The starting design is a nanobody modelled against a thioesterase domain-containing protein from Alphaproteobacteria. Every structure and outcome here is a computed prediction, untested by experiment.

Target: MSSSDVPEGFVAQNLIDPFEKLVGPIFERDEDGQRVTAFRVDERHLGADGTHIHEGQMMAFADASLGCTAYWDNDHTPCVTLSVQASFLAFPKLGDLVECRARFTRKTRSVLFVEAHFTVAGEPVMTASSLWKVLGAK

Starting binder: EVQLVESGGGLVQAGGSLRLFCAASGFTISDYAIAWLRQAPGKRREWVALIHTDGNTEYADSVKDRFTISRDNAKNTVSLQMNSLKPEDTAIYFCARRARFIYALWGQGTQVTVSS

A model of the two together, with the target as the first chain:
């Protein structure tokens, strides 16, 4: 099963940086006005046991996905990561589709607060919270 | 030597039109998402329009249906056609190359002034 096969209802993001291409492809869809991002676990994402995901891949996906909310859902306002904190609840495995649903918990002129829940087949696997610096804020 | 250079700014009356150009040198413009942003006096720089590598476009609500972003791969340029201009469109306009959630390469900017 290729990680590049687009899951039903999704489109592939147009990734431009080399690191995101390594951790991707990343897929997205709209769910009642909310951005849902996803990736499929393939052999490149696995940890030492060859079956379960490396936690670093989940963190990379979290930064990319919460950043989509921070940037695209805030009028394309430039921003950078200040912090990402995650709680791991379960470990996705080869072939799993990991979905992320993020939302703003607060927007200020200079800092954006974004949290997210991550699921595999509807079951929670991780939660994250993050802070983003708005660039060019006065 | 990698550059973006804006041109086409000027003074125009409200209701008028103006076309801005963004020329790339040192790289192929179609390999990147290119944005137009603007900065009015005393305000922060705001996003105006974006053209993706696949040619899809997006617009800020304030300019939707009045501005059109397009790309000419043969000339290695992106342009912004601005119609039905309003005094609030007065700003320095910048083109920029998007890098993920920031703009990593900027032009020098071109002034657009819309008089009433």

Residues are numbered sequentially along each chain, without an antibody scheme. The binder rests mainly on its CDR3 loop. There, Arg100 forms salt bridges with target Glu20 and Asp63, Phe101 lies against a target helix, and Arg98 and Tyr103 both meet target Tyr71. CDR2 reaches target Asn14, Trp72 and His76. Each variant is compared with the template, the best design so far.

## Variant 1: position 56

With aspartate in place of binder Asn56, the variant is predicted to track the template closely. Neither residue at this CDR2 position holds a steady contact with the target, so the new charge probably has little to act on. The template stays.

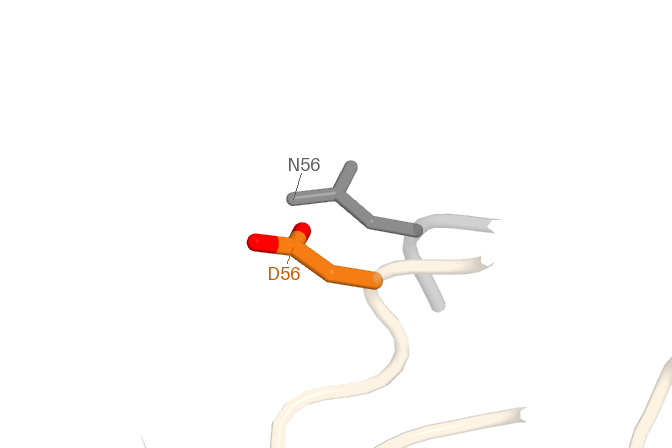
Aspartate in place of binder Asn56, old side chain gray and new orange, with no target residue (blue in these close-ups) near enough to draw. Each close-up shows one of several predicted models, with close polar atoms joined by dashes; only those that persist from model to model count as bonds in the text.

## Variant 2: positions 100 and 101

With leucine in place of Arg100 and aspartate in place of Phe101, the binder is expected to bind more weakly. It loses both the charge that paired with target Glu20 and Asp63 and the ring that covered target Gly67, Cys68 and Tyr71. No reliable pose emerges, and either swap could be responsible.

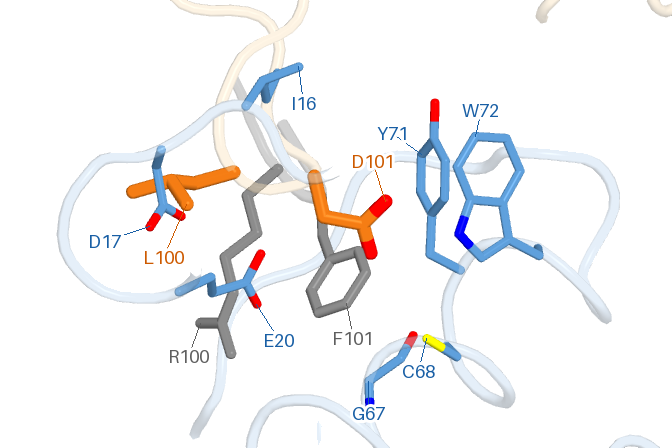
Binder Leu100 and Asp101, overlaid on the template's pose, near target Glu20, Gly67 and Tyr71.

## Variant 3: positions 53 and 100

Given tyrosine in place of Thr53 and glutamine in place of Arg100, the binder's predicted affinity decreases. In CDR2, Thr53 offered a hydrogen bond to target Asn14, and tyrosine is much bulkier. Neutral glutamine cannot replace the arginine's salt bridges. The new pose is uncertain, and the two effects cannot be separated.

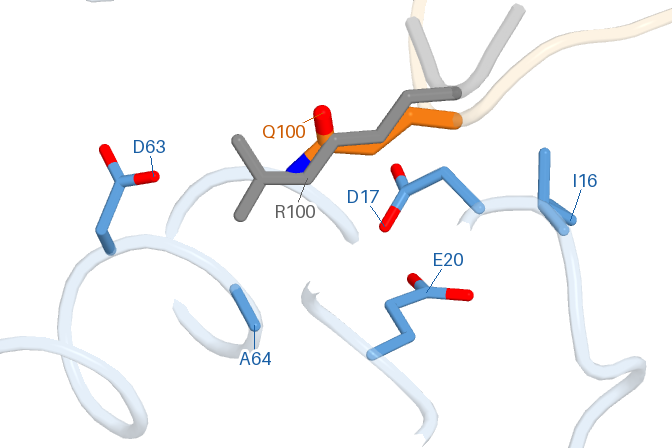
Glutamine in place of binder Arg100, near target Asp17, Glu20 and Asp63.

## Variant 4: position 103

As long as it has tryptophan in place of Tyr103, the binder is predicted to underperform the template. The tyrosine rests against target Tyr71 and Pro78 and hydrogen-bonds to target Tyr71 and the His76 backbone. Tryptophan is larger and lacks the hydroxyl, which may explain why the variant cannot be placed with confidence.

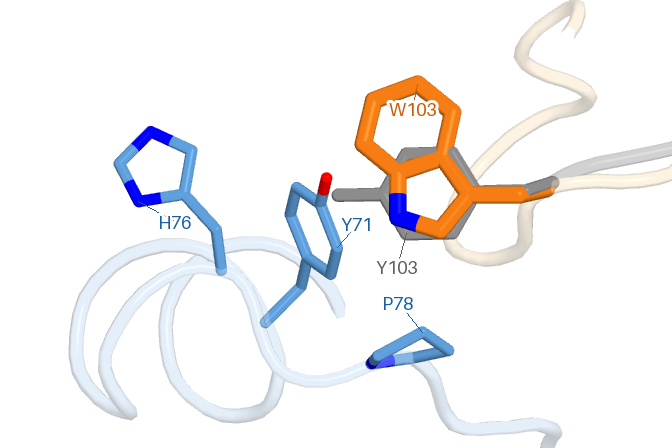
Tryptophan in place of binder Tyr103, near target Tyr71, His76 and Pro78.

## Variant 5: position 103

With serine in place of Tyr103, the binder is modelled to hold the target more weakly. Serine keeps a hydroxyl, but is probably too short to reach the same partners or cover target Pro78. Its contacts remain unresolved.

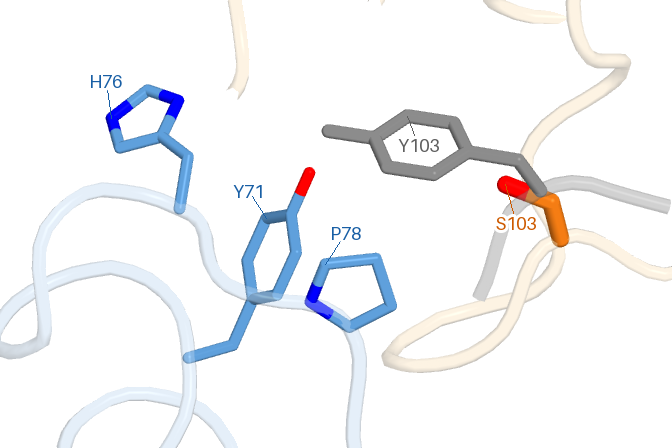
Serine in place of binder Tyr103, near target Tyr71, His76 and Pro78.

## Variant 6: positions 98 and 101

With valine in place of both Arg98 and Phe101, the binder's computed affinity falls. Its arginine lay along target Tyr71 and Trp72, and its phenylalanine covered the adjoining helix surface. Short, branched valines likely fill less of this space, though there is no dependable pose to show which swap matters.

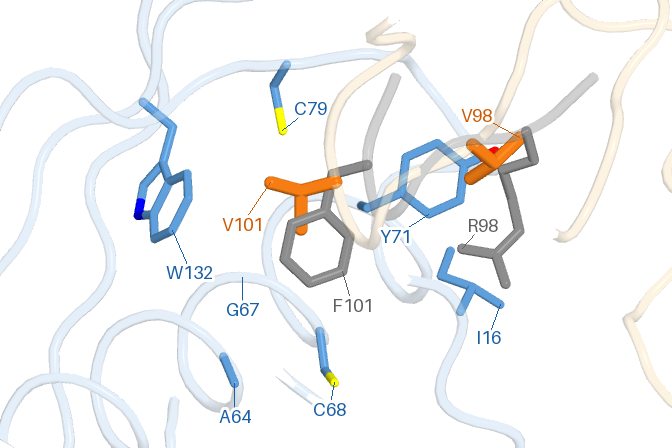
Valines in place of binder Arg98 and Phe101, near target Ile16, Gly67 and Tyr71.

## Variant 7: position 103

As long as it carries methionine in place of Tyr103, the binder is expected to trail the template. Methionine is hydrophobic, but lacks the flat ring and hydroxyl that seem to suit target Tyr71, His76 and Pro78. The variant settles into no clear position.

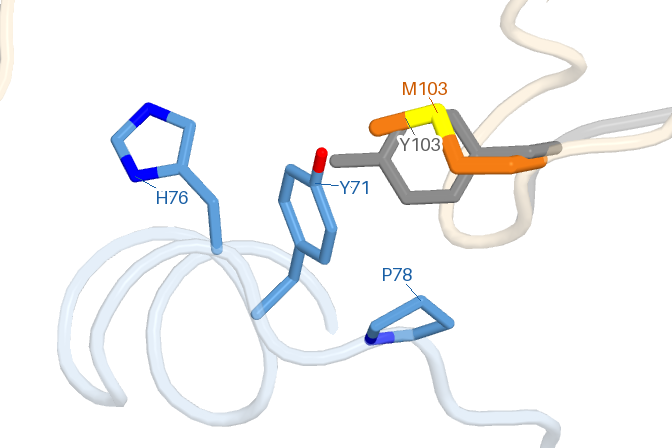
Methionine in place of binder Tyr103, near target Tyr71, His76 and Pro78.

## Variant 8: position 52

With threonine in place of His52, the binder is predicted to bind less tightly. This CDR2 histidine leans on target Trp72, which the smaller threonine may not reach. The new pose is too uncertain to confirm that.

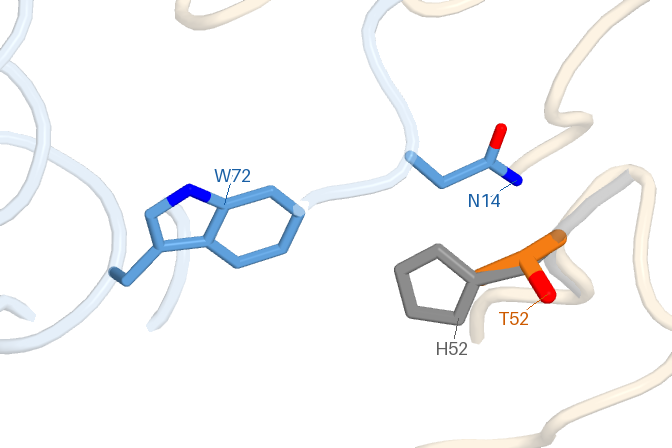
Threonine in place of binder His52, overlaid on the template's pose, near target Asn14 and Trp72.

## Variant 9: position 101

Given valine in place of Phe101 alone, the binder's modelled affinity decreases. No trustworthy pose is found, so this half of variant 6 is harmful by itself. Valine could in principle keep the backbone hydrogen bond to target Cys79, which points to the missing ring as the likelier cause.

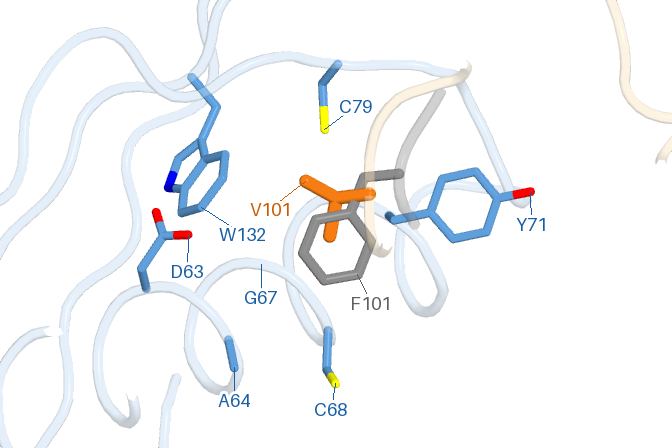
Valine in place of binder Phe101, near target Gly67, Tyr71 and Cys79.

## Variant 10: position 98

As long as it has glutamine in place of Arg98, the binder is predicted to outbind the template. Where arginine lay against target Tyr71 and Trp72, glutamine hydrogen-bonds to Tyr71 and touches target Ile16. A shorter, neutral amide may suit this largely hydrophobic patch better.

Elsewhere, binder Ala33 gains contact with target Ile16, binder His52 shifts from target Trp72 to Asn14, and CDR2 loses hydrogen bonds to target Asn14 and His76. This variant becomes the template.

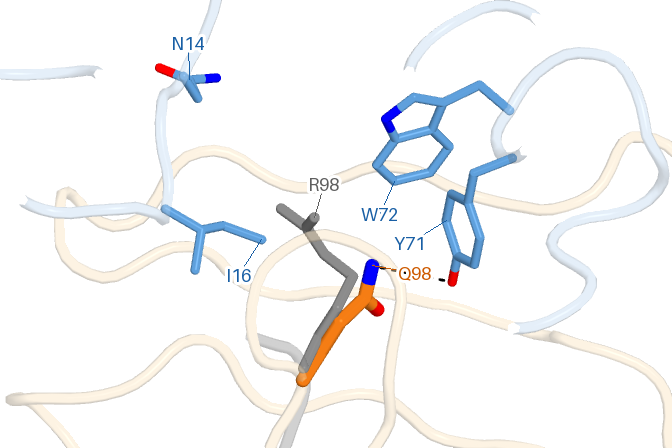
Glutamine in place of binder Arg98, near target Ile16, Tyr71 and Trp72.

## Variant 11: positions 98 and 101

With methionine in place of Gln98 and tyrosine in place of Phe101, the binder is expected to bind more weakly. Methionine gives up the amide that bonded to target Tyr71, while tyrosine's hydroxyl may crowd the site around target Gly67 and Trp132. The pose is unclear, and neither swap can be singled out.

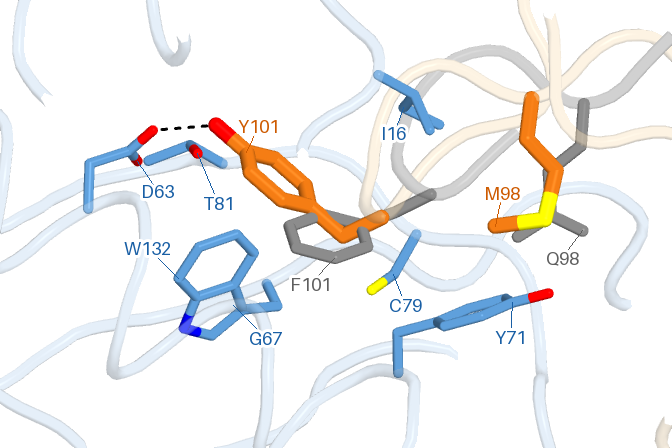
Binder Met98 and Tyr101 in place of Gln98 and Phe101, near target Ile16, Tyr71 and Trp132.

## Variant 12: position 54

Given glutamine in place of Asp54, the binder's predicted affinity drops below the template's. The CDR2 aspartate had no steady partner, whereas glutamine reaches target Asn14. Other contacts are gained too, but binder Ala33 and Gln98 both leave target Ile16, and binder Trp47 leaves target Trp72. That lost packing may outweigh the gains.

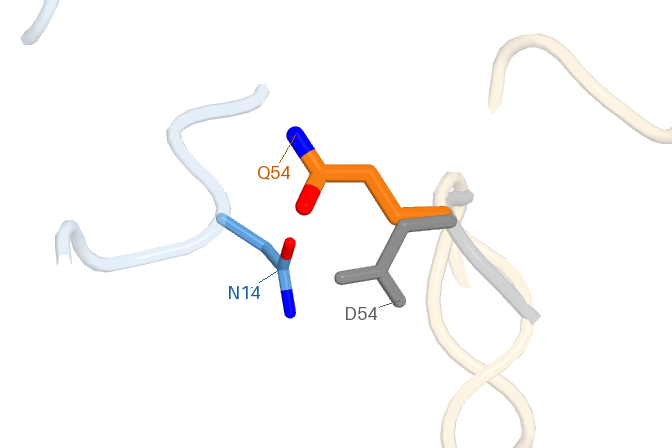
Glutamine in place of binder Asp54, near target Asn14, with the old binder overlaid on the new pose.

## Variant 13: positions 56 and 102

As long as it includes aspartate in place of Asn56 and asparagine in place of Ile102, the binder is expected to outperform the template. In CDR3, isoleucine touched only target Leu135. Asparagine keeps that contact, adds target Pro78 and hydrogen-bonds to the target's Cys79 backbone, which a hydrocarbon side chain cannot do.

Binder Asn56 bonded to target Asn14 in this template, while aspartate only grazes it. The contacts suggest a benefit at position 102, but the result belongs to the pair, and both swaps carry forward.

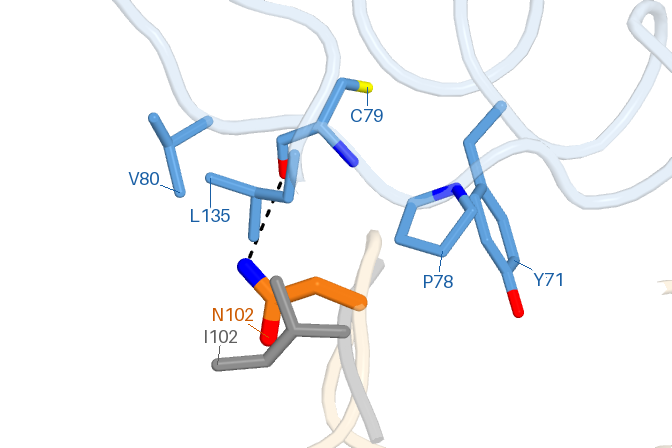
Asparagine in place of binder Ile102, near target Pro78, Cys79 and Leu135.

## Variant 14: position 99

With methionine in place of Ala99, the binder is predicted to bind more strongly. Old and new residues alike only brush target Ile16, so direct contacts do not explain the gain. This CDR3 swap may act through its neighbours: binder Ala33 and His52 now meet target Ile16, and binder Asp54 hydrogen-bonds to target Asn14. Met99 joins the template.

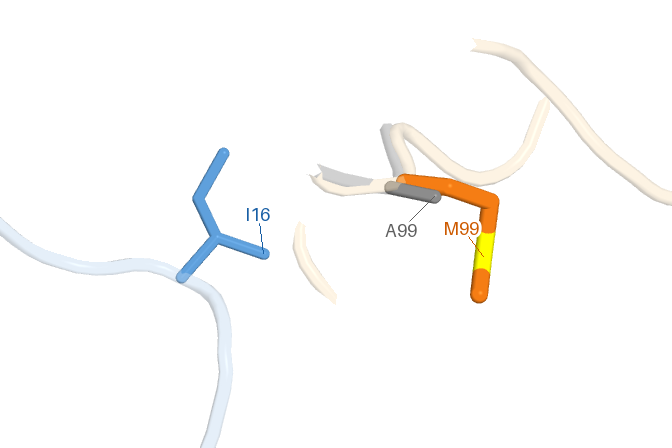
Methionine in place of binder Ala99, near target Ile16.

## Variant 15: position 101

Given methionine in place of Phe101, the binder's computed affinity falls sharply. Methionine keeps the backbone bond to target Cys79 and still touches target Gly67, Tyr71 and Trp132, but misses Ala64 and Trp72. Binder Gln98 and Asn102 also lose their hydrogen bonds to the target. A rigid ring probably both fills this site and steadies the loop.

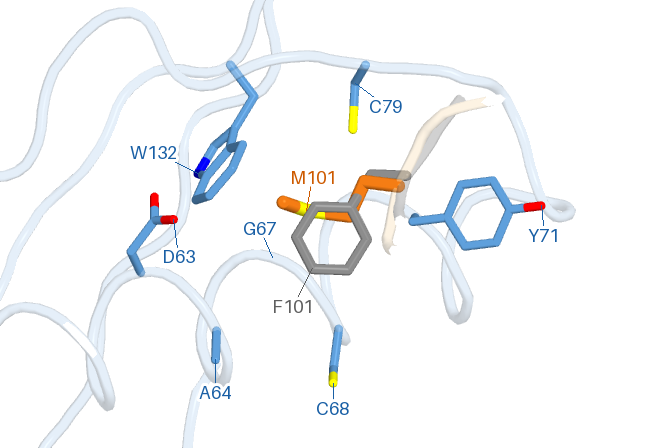
Methionine in place of binder Phe101, near target Ala64, Gly67, Tyr71 and Trp132.

## Variant 16: position 56

As long as it has asparagine back in place of Asp56, the binder is predicted to underperform the template. Both residues hydrogen-bond to target Asn14, but the reversal costs the bonds from binder Asp54 to target Asn14 and from binder Asn102 to target Cys79. Aspartate, which made little difference in variant 1, seems to help indirectly here and is kept. A swap's value can depend on the rest of the design.

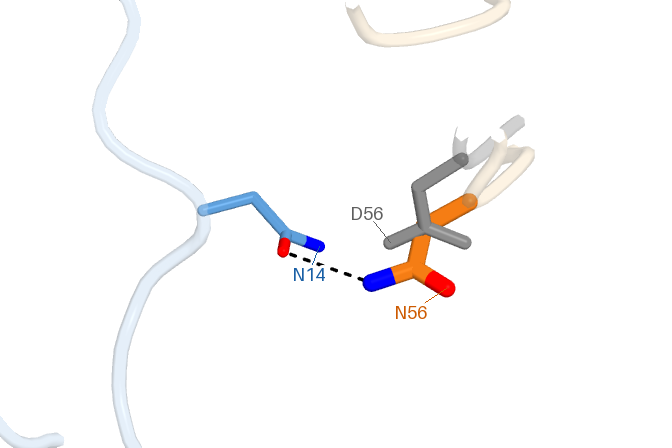
Asparagine in place of binder Asp56, near target Asn14.

## Variant 17: position 103

With leucine in place of Tyr103, the binder is expected to bind far more weakly. Leucine cannot supply the side-chain hydrogen bond to target Tyr71, and its branched shape probably fits poorly against that residue and target Pro78. No convincing pose remains.

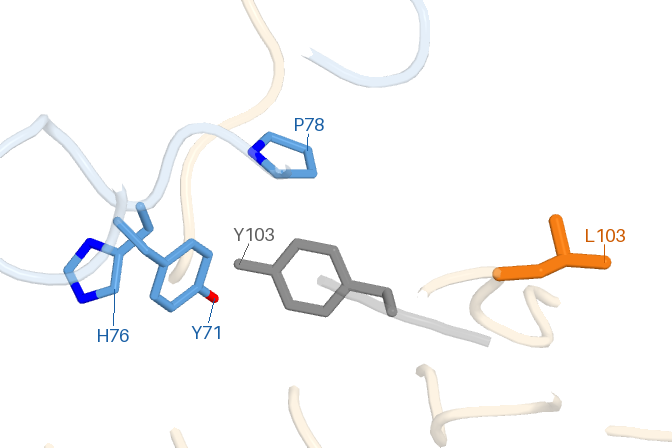
Leucine in place of binder Tyr103, overlaid on the template's pose, near target Tyr71, His76 and Pro78.

## What the predictions favor

The best design is variant 14, carrying Asp56, Gln98, Met99 and Asn102. It is predicted to bind far better than the start, with moderate confidence in the modelled interface.

Final binder: EVQLVESGGGLVQAGGSLRLFCAASGFTISDYAIAWLRQAPGKRREWVALIHTDGDTEYADSVKDRFTISRDNAKNTVSLQMNSLKPEDTAIYFCARQMRFNYALWGQGTQVTVSS

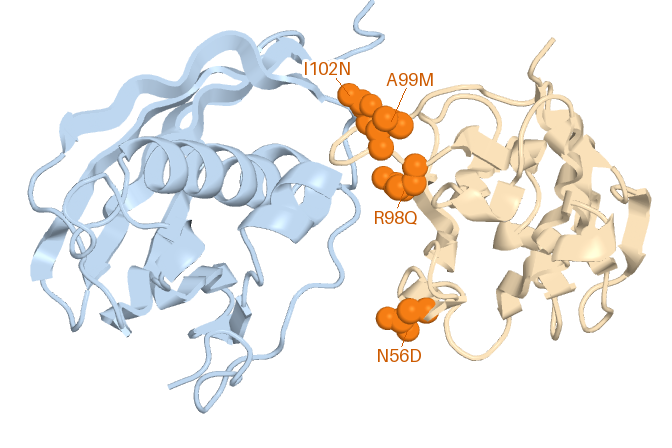
The final complex, target pale blue and binder pale orange, with side chains that differ from the start as orange spheres.

The predictions favor a CDR3 built around two aromatic residues: phenylalanine at 101, against the target helix at Gly67 and Tyr71, and tyrosine at 103, against target Tyr71 and Pro78. Arginine at binder position 100 complements target Asp17, Glu20 and Asp63, although it is never swapped alone.

Around this core, the models favor neutral amides: binder Gln98 for target Tyr71, and binder Asn102, introduced only alongside Asp56, for the target's Cys79 backbone. Binder Met99 appears to help indirectly, while His52, Asp54 and Asp56 in CDR2 gather around target Asn14.

The predictions argue against valine or methionine at binder position 101, and against tryptophan, serine, methionine or leucine at 103, where neither hydrophobic bulk nor a hydroxyl alone seems enough. They also disfavor threonine at 52 and glutamine at 54, even though the latter adds a direct contact.